Building a Helical Binder Against an Acyl Carrier-Related Protein

The target is the peptide maturation system acyl carrier-related protein from Dorea, and the sequence used may be only one domain of it. Every structure and outcome below is computed; none has been tested in the laboratory.

Target sequence: MEIEKKLEDIFRYVGIDFGVNEKLRGENLLGIKIGLKARDLLIIYLKIEKMFKIKIPEKAIVNGEFNTYWSILNIIKNEKGIK

The binder is a small helical protein of 94 residues.

Starting design: SKKEEEKSEEAIEELLKAGLLKKKKNGKEKKLSKEEIIEEAKKFAKENKIKDPKIFVLIALYFVQEFYSSKNYDEKEAMKKLKKDAKEILEENQ

In silico complex, binder last:
């Protein structure tokens, strides 16, 4: 719950509210339904590493896992050791 | 190293394949190729001492996406603005 609330705050900073738009959590961030830009991905990446004090694994970026609310939440939970 | 650079180029292609970046042409084609834009991202990373390959991939993706969607057909000016904006993002979020 606290991780999800903090992640929602980061996304609100770039203009999308996943607390209100729960059905968008599985959509591609750069897709037409959400419409974030690569610029926004850079911003949330930096804020996530700072906020949660984690290092996002290179594999996550290379495998395209930095692309939805759910996949990003899973990255954060895995790096913090939370199921 | 060359191994890290090849991994970064592969990551950019995977993101493009996943539909994170659509090619858009508004009747005019920019002169810089994707490869040339990636080279400019490498120069930017070196000049700003960016060692993290993850940040580099995101910067390169941003450069490619914004350059091809830009309405500024002066490509040198478009690239200069992209580099300035990217530097501001890095400074504001670190």
């Amino acid at each position: 719950m606290e991780i999800e609330k903090k992640l929602e705050d980061i996304f609100r900073y770039v203009g999308i509210d996943f607390g209100v738009n729960e059905k968008l959590r599985g959509e591609n961030l750069l897709g037409i339904k959400i419409g974030l830009k690569a610029r926004d991905l850079l911003i949330i990446y930096l804020k996530i590493e700072k906020m949660f004090k984690i290092k996002i694994p290179e594999k996550a970026i290379v495998n395209g896992e930095f692309n939805t609310y759910w996949s990003i939440l899973n990255i954060i939970k895995n790096e913090k050791g939370i199921k | 190293s060359k191994k890290e650079e090849e991994k970064s180029e592969e990551a950019i292609e995977e993101l493009l394949k996943a539909g994170l970046l659509k090619k858009k042409k508004n009747g005019k084609e920019k002169k810089l190729s994707k490869e040339e834009i990636i080279e400019e991202a490498k120069k930017f990373a070196k000049e700003n001492k960016i060692k993290d390959p993850k940040i580099f991939v995101l910067i390169a993706l941003y450069f490619v996406q914004e350059f091809y969607s830009s309405k500024n057909y002066d490509e040198k000016e478009a690239m200069k603005k992209l580099k300035k904006d990217a530097k501001e993002i890095l400074e504001e979020n670190q």

In its modelled pose, the starting design lays its third helix along the target, with help from the loop before it and from the fourth helix. Near the start of the third helix, the binder's Lys54 lies against the target's Tyr45, Ile56, Glu58 and Ile61, and its side chain hydrogen-bonds to the backbone of target Ile56. Farther along, binder Ile55, Val57, Leu58 and Ile59 meet a largely nonpolar stretch formed by target Leu42, Tyr45, Leu46 and Ile61. Binder Leu61, Tyr62 and Gln65 cover target Ala38, with Tyr62 also reaching target Arg39. In the loop, binder Asp52 hydrogen-bonds to target Tyr45 but sits near target Glu49, which has the same charge. From the fourth helix, binder Ile89 and Asn93 reach target Arg39, Leu42, Leu46 and Lys47.

The first variant carries two substitutions, Lys54Ala and Tyr62Ile. Once they are introduced, the predicted interaction between this binder and the target strengthens greatly. Ala54 gives up the hydrogen bond and the contact with target Ile56, but still touches Tyr45, Glu58 and Ile61. Ile62 keeps Tyr62's contacts with target Ala38 and Arg39 and adds Leu42. The whole pose shifts, and new salt bridges join binder Asp52 to target Lys55 and binder Glu66 to target Arg39. The added charge pairing may account for part of the gain, though the two substitutions cannot be separated here. Both are carried forward in the best design so far.

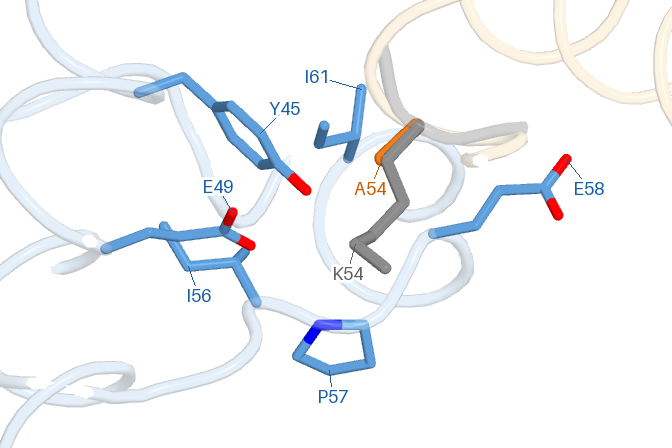
Close-up of Lys54Ala, with the old side chain in gray, the new one in orange and target residues Tyr45, Glu49, Ile56, Pro57, Glu58 and Ile61 in blue. These views use one predicted model apiece and draw its polar contacts as dashes; the text follows the consensus of the predictions, so the two can differ.

The next variant combines Ala54Lys, which restores the original lysine, with Val57Ala. Together they are predicted to make the binder bind the target far worse than the best design so far. Lys54 recovers its hydrogen bond to the backbone of target Ile56, but the pose moves and the salt bridge between binder Asp52 and target Lys55 disappears. Val57 had rested on target Ile61, whereas Ala57 makes no steady contact. Alanine is probably too small to fill that space, although the lysine may share the blame. Neither substitution is kept.

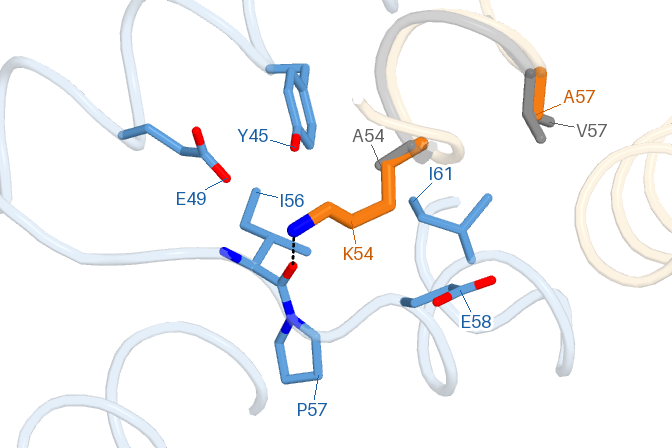
Close-up of Ala54Lys and Val57Ala, with target residues Tyr45, Glu49, Ile56, Pro57, Glu58 and Ile61.

Val57Ile, Ala60Gly and Met79Lys come next. By prediction, they leave the binder a weaker binder than the best design so far, by a clear but not extreme margin. Ile57 keeps Val57's contact with target Ile61, and positions 60 and 79 have no steady contact with the target either before or after. The interface therefore does not explain the loss. One possibility lies within the binder itself: glycine makes a helix more flexible, and residue 60 is in the middle of the third helix. The best design so far is unchanged.

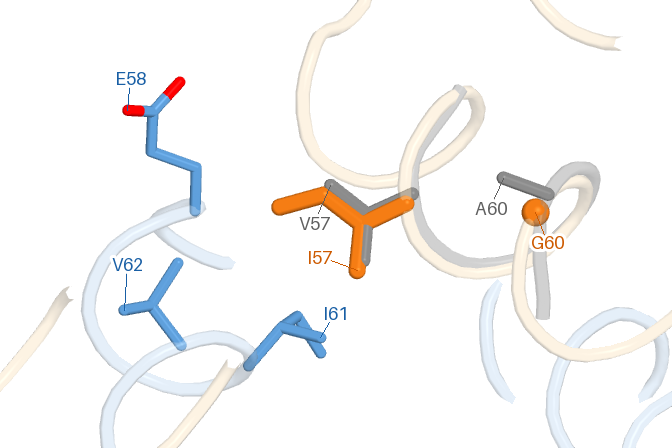
Close-up of Val57Ile and Ala60Gly, with target residues Glu58, Ile61 and Val62.

In the following variant, Lys7Ala, Leu58Glu and Leu82Ala are made together. This variant's predicted grip on the target is far looser than before, and the model no longer places the binder reliably, so its new contacts cannot be read. In the best design so far, Lys7 has no steady contact and Leu82 only brushes target Arg39. Leu58, by contrast, lies against target Leu42, Tyr45 and Ile61. A negative charge is likely to be costly among these mostly nonpolar side chains, though the other two substitutions are not ruled out. All three are dropped.

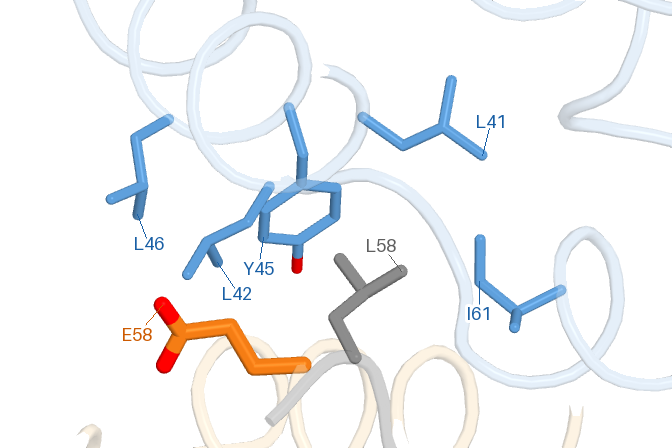
Close-up of Leu58Glu, with target residues Leu41, Leu42, Tyr45, Leu46 and Ile61.

The next substitutions are Glu14Asn, Leu58Ile and Ile62Gly. Carrying them, the binder is predicted to be a much weaker binder than the running best. Ile58 still meets target Leu42 and Tyr45, exchanging Ile61 for Leu41. At position 62 the change is starker: Ile62 had covered target Ala38, Arg39 and Leu42, while Gly62 only grazes Ala38. Binder Glu66 and Asp85 also lose their contacts with target Arg39. The missing side chain at position 62 is a plausible cause, but the three substitutions were made together. The best design so far stays as it was.

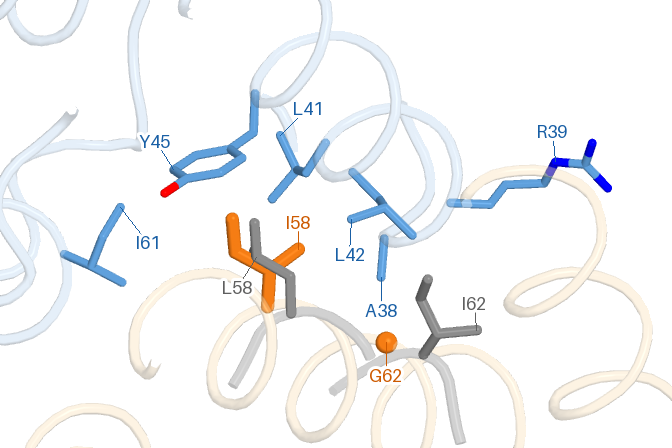
Close-up of Leu58Ile and Ile62Gly, with target residues Ala38, Arg39, Leu41, Leu42, Tyr45 and Ile61.

Leu15Ile, Leu61Phe and Glu66Asp form the next variant. Once they are introduced, the modelled interaction between this binder and the target weakens greatly. This happens even though some contacts are gained: Ile15 now reaches target Val62, and Phe61 keeps target Ala38 while adding Leu30 and Leu41. At position 66, however, the salt bridge with target Arg39 is gone, and only a faint touch remains. Aspartate has the same charge as glutamate but a shorter side chain, so it may not reach far enough. The substitutions are not carried forward.

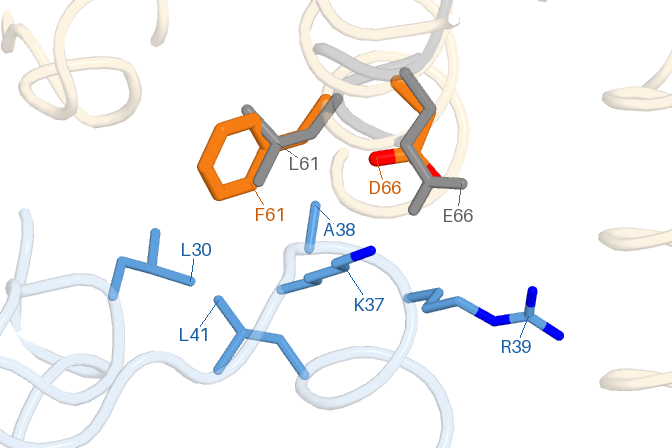
Close-up of Leu61Phe and Glu66Asp, with target residues Leu30, Lys37, Ala38, Arg39 and Leu41.

The next pair is Leu58Lys and Gln65Phe, and it is predicted to make the binder bind the target far worse. No trustworthy pose emerges, so only the contacts at risk can be described. Leu58 had met target Leu42, Tyr45 and Ile61, and the side chain of Gln65 had hydrogen-bonded to the backbone of target Ala38. Phenylalanine's side chain cannot form that hydrogen bond, and lysine brings a charge to a mostly nonpolar area; either could contribute. The best design so far remains in place.

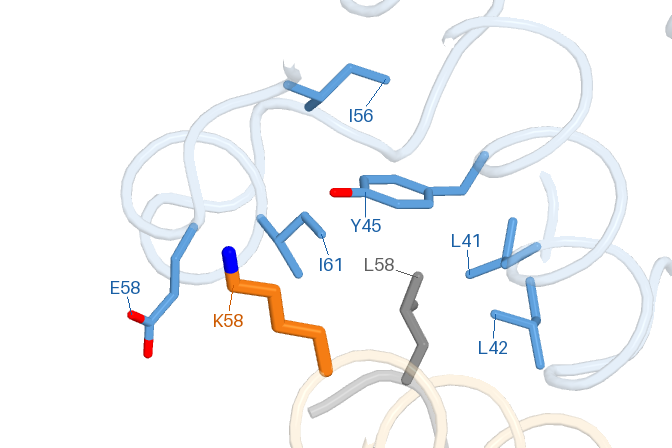
Close-up of Leu58Lys, laid onto the earlier design's pose, with target residues Leu41, Leu42, Tyr45, Ile56, Glu58 and Ile61.

Ile55Leu, Leu58Phe and Glu66Lys are then tried together. By prediction they leave the binder a far weaker binder, again without a dependable pose. Before the change, Ile55 rested on target Tyr45, Leu58 on target Leu42, Tyr45 and Ile61, and Glu66 formed its salt bridge with target Arg39. Lysine at position 66 would set a positive charge opposite that arginine, replacing attraction with repulsion. This is a likely contributor, not a proven one, and none of the three is kept.

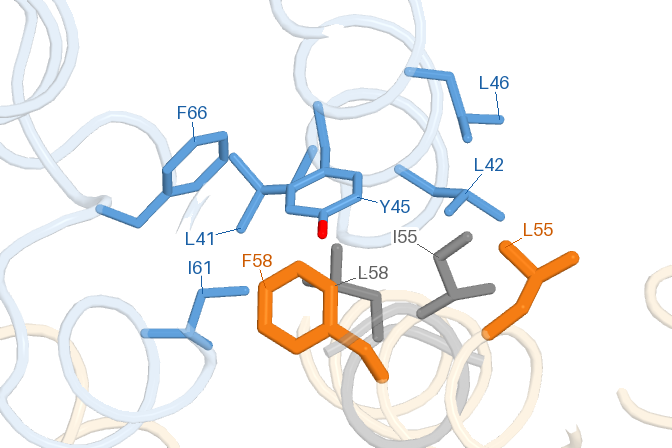
Close-up of Leu58Phe and Ile55Leu, laid onto the earlier design's pose, with target residues Leu41, Leu42, Tyr45, Leu46, Ile61 and Phe66.

The next variant carries Ser8Lys, Ala54Trp and Asp85Gln. Its predicted grip on the target is much looser than before, and the binder's placement is too uncertain to interpret. Ser8 had no steady contact, Ala54 touched target Tyr45, Glu58 and Ile61, and Asp85 held target Arg39 through a salt bridge. Glutamine is uncharged and cannot replace that salt bridge, which may explain part of the loss. The bulky tryptophan may matter too. The best design so far does not change.

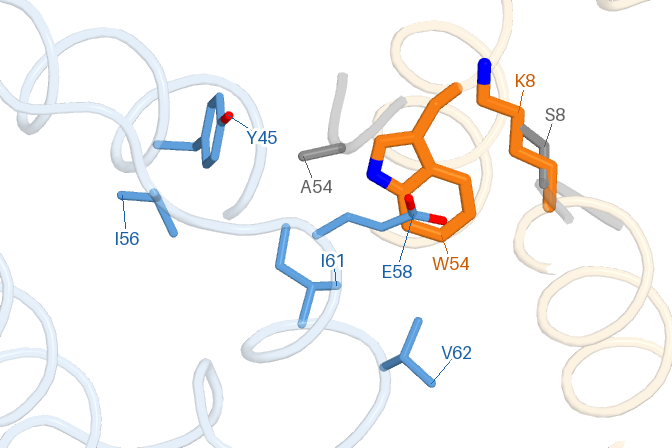
Close-up of Ala54Trp and Ser8Lys, laid onto the earlier design's pose, with target residues Tyr45, Ile56, Glu58, Ile61 and Val62.

Ala54Lys returns, this time with Ile62Ala. Carrying both, the binder is expected to be a far weaker binder than the running best. Lys54 again hydrogen-bonds to the backbone of target Ile56 and also touches Pro57, Glu58 and Ile61. Ala62 keeps only target Ala38, losing Arg39 and Leu42. The salt bridges from binder Asp52 to target Lys55 and from binder Glu66 to target Arg39 vanish as well. The smaller side chain at position 62 probably leaves part of the target uncovered, but the pair does not isolate its effect. Both substitutions are set aside.

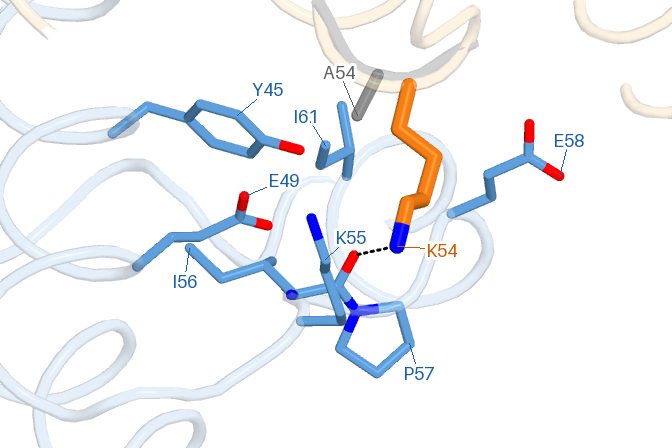
Close-up of Ala54Lys, with target residues Tyr45, Glu49, Lys55, Ile56, Pro57, Glu58 and Ile61.

Glu4Leu, Val57Ile and Ala86Val make up the next variant. Once they are introduced, the predicted interaction between this binder and the target strengthens, by a clear margin. Leu4 has no steady contact, as was true of Glu4. Ile57 keeps the contact with target Ile61, and Val86 lightly touches target Leu42, which Ala86 did not. These small differences hardly explain the gain, and no single substitution can claim it. All three join Ala54 and Ile62 in the best design so far.

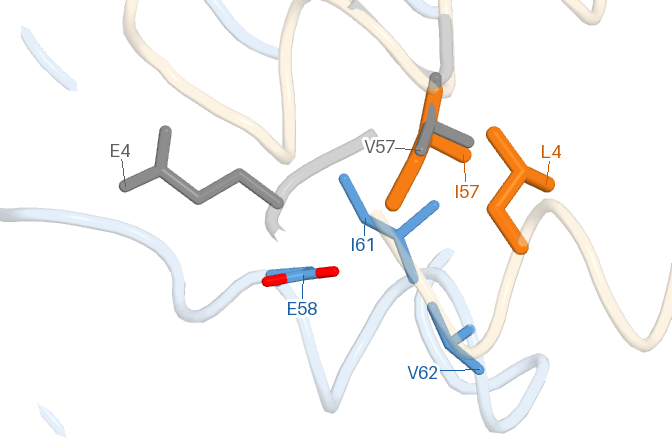
Close-up of Val57Ile and Glu4Leu, with target residues Glu58, Ile61 and Val62.

Asp52Trp and Ile55Leu follow. Together they are predicted to make the binder bind the target far worse, and no reliable pose is found. Asp52 had hydrogen-bonded to target Tyr45 and paired with target Lys55, despite the nearby like charge of target Glu49. Ile55 had rested on target Tyr45 and Leu46. Tryptophan is much larger than aspartate and has no negative charge, so it is a poor substitute in this setting, though the effect of Ile55Leu remains unresolved. Neither is adopted.

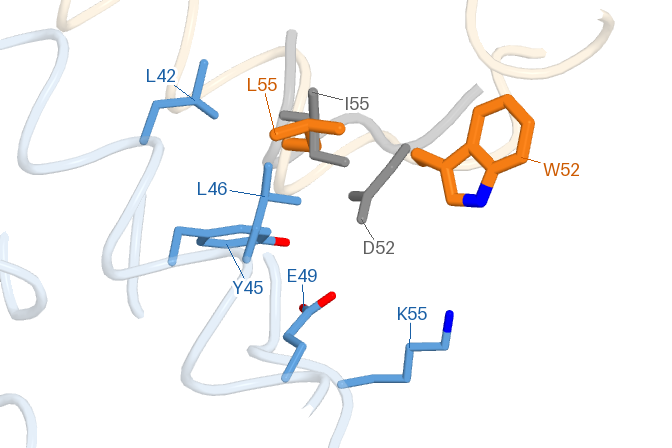
Close-up of Asp52Trp and Ile55Leu, with target residues Leu42, Tyr45, Leu46, Glu49 and Lys55.

The next two substitutions, Leu58Met and Ile59Met, lie side by side in the third helix. They leave the binder, by prediction, a much weaker binder. Met58 keeps target Leu42 and Tyr45, loses Leu41, and gains Ile61 and Phe66. Ile59 had only grazed target Leu42, and Met59 has no steady contact. The count of neighbors does not explain so large a loss; methionine's greater flexibility may make it harder to hold in place. The best design so far stands.

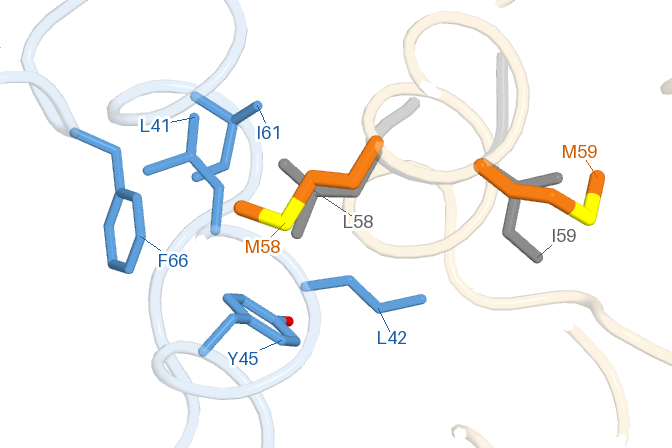
Close-up of Leu58Met and Ile59Met, with target residues Leu41, Leu42, Tyr45, Ile61 and Phe66.

Lys7Leu is now paired with Ala54Lys. The predicted grip of this variant on the target is about as tight as before. Position 7 makes only a glancing contact, moving from target Val62 to Glu58. Ala54 had touched target Tyr45 alone, while Lys54 adds Ile56, Glu58 and Ile61 and a side-chain hydrogen bond to the backbone of Ile56. In exchange, the salt bridge between binder Asp52 and target Lys55 is lost. These gains and losses may roughly cancel. With no clear advantage, the pair is not carried forward.

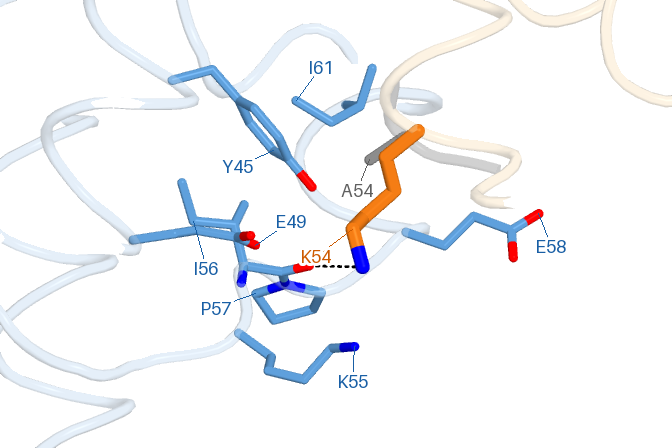
Close-up of Ala54Lys beside target residues Tyr45, Glu49, Lys55, Ile56, Pro57, Glu58 and Ile61.

Ala54Leu and Leu58Lys come next. Carrying them, the binder is predicted to be a far weaker binder than the running best, and its pose cannot be trusted. Ala54 had touched target Tyr45, and Leu58 had covered target Leu41, Leu42 and Tyr45. As in the earlier variant with Lys58, a positive charge among mostly nonpolar neighbors is a likely problem, but Ala54Leu may contribute. Both are dropped.

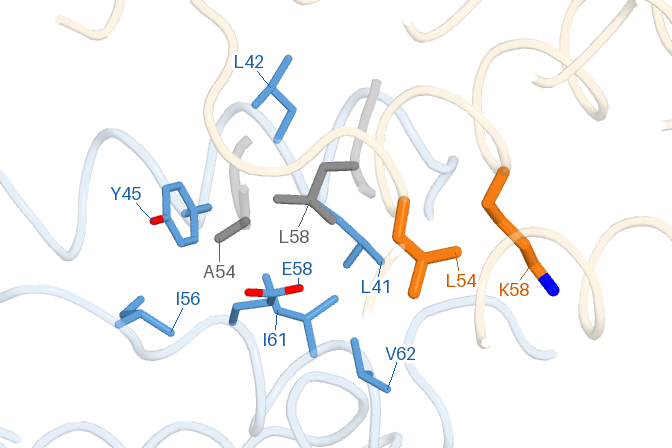
Close-up of Leu58Lys and Ala54Leu, laid onto the earlier design's pose, with target residues Leu41, Leu42, Tyr45, Ile56, Glu58, Ile61 and Val62.

The next variant joins Ile37Met and Phe63Val to Ala54Lys. Once they are introduced, the modelled interaction between this binder and the target weakens greatly. Lys54 makes the same contacts as it did alongside Leu7, where the prediction barely moved, so it is unlikely to be the whole cause. Positions 37 and 63 have no steady contact with the target, yet binder Glu66 and Asp85 lose their packing against target Arg39. Phe63Val removes considerable bulk from the third helix and might disturb it indirectly. The substitutions are rejected.

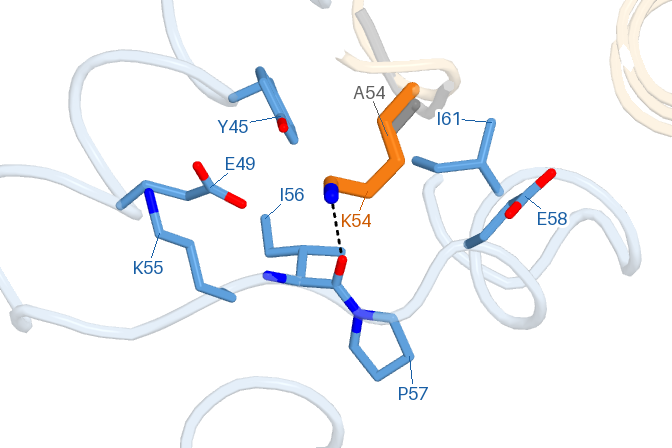
Close-up of Ala54Lys in the variant with Ile37Met and Phe63Val, with target residues Tyr45, Glu49, Lys55, Ile56, Pro57, Glu58 and Ile61.

The overall best is therefore the design with Glu4Leu, Lys54Ala, Val57Ile, Tyr62Ile and Ala86Val, predicted to be far better than the starting design.

Final design: SKKLEEKSEEAIEELLKAGLLKKKKNGKEKKLSKEEIIEEAKKFAKENKIKDPAIFILIALIFVQEFYSSKNYDEKEAMKKLKKDVKEILEENQ

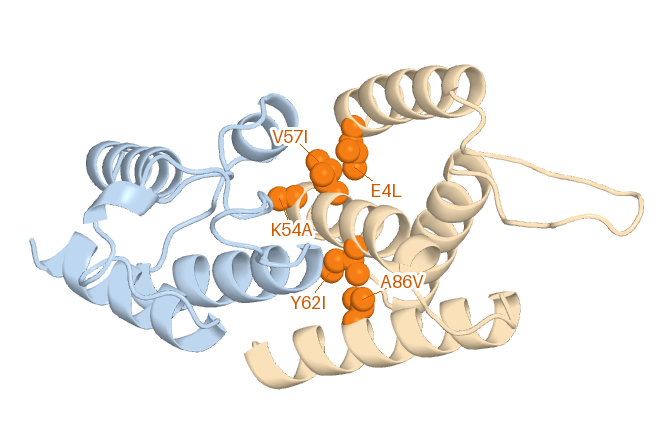
The whole final complex, with the target in pale blue, the binder in pale orange and the side chains that differ from the start shown as orange spheres.

What this target wants, according to the predictions, is a nonpolar helix face flanked by acidic side chains. At the center is binder Leu58, which rests on target Leu41, Leu42 and Tyr45. Replacing it with glutamate, lysine, isoleucine, phenylalanine or methionine always accompanied a large predicted loss, so leucine is the favored choice, although other substitutions were present each time. Nearby, Ile55 covers target Tyr45 and Leu46; both variants with leucine there fared far worse, again in company.

Position 57 favors a branched nonpolar side chain against target Ile61. Isoleucine appears in the best design, but it also appeared in a weaker variant, so it does not guarantee a gain. Position 62 favors isoleucine, which covers target Ala38, Arg39 and Leu42; glycine and alanine both went with large losses. Position 54 is more forgiving: alanine serves well, and lysine was tolerated in one setting but not in others.

Around target Arg39, the predictions favor keeping the acids Glu66 and Asp85. Shortening Glu66, reversing its charge, or neutralizing Asp85 each coincided with a large loss. Gln65, which hydrogen-bonds to the backbone of target Ala38, and Asp52, which hydrogen-bonds to target Tyr45, are also best kept, though each was changed only once and never alone. Above all, the predictions advise against placing charge at position 58, trimming position 62, or assuming that a residue without target contacts can be changed freely.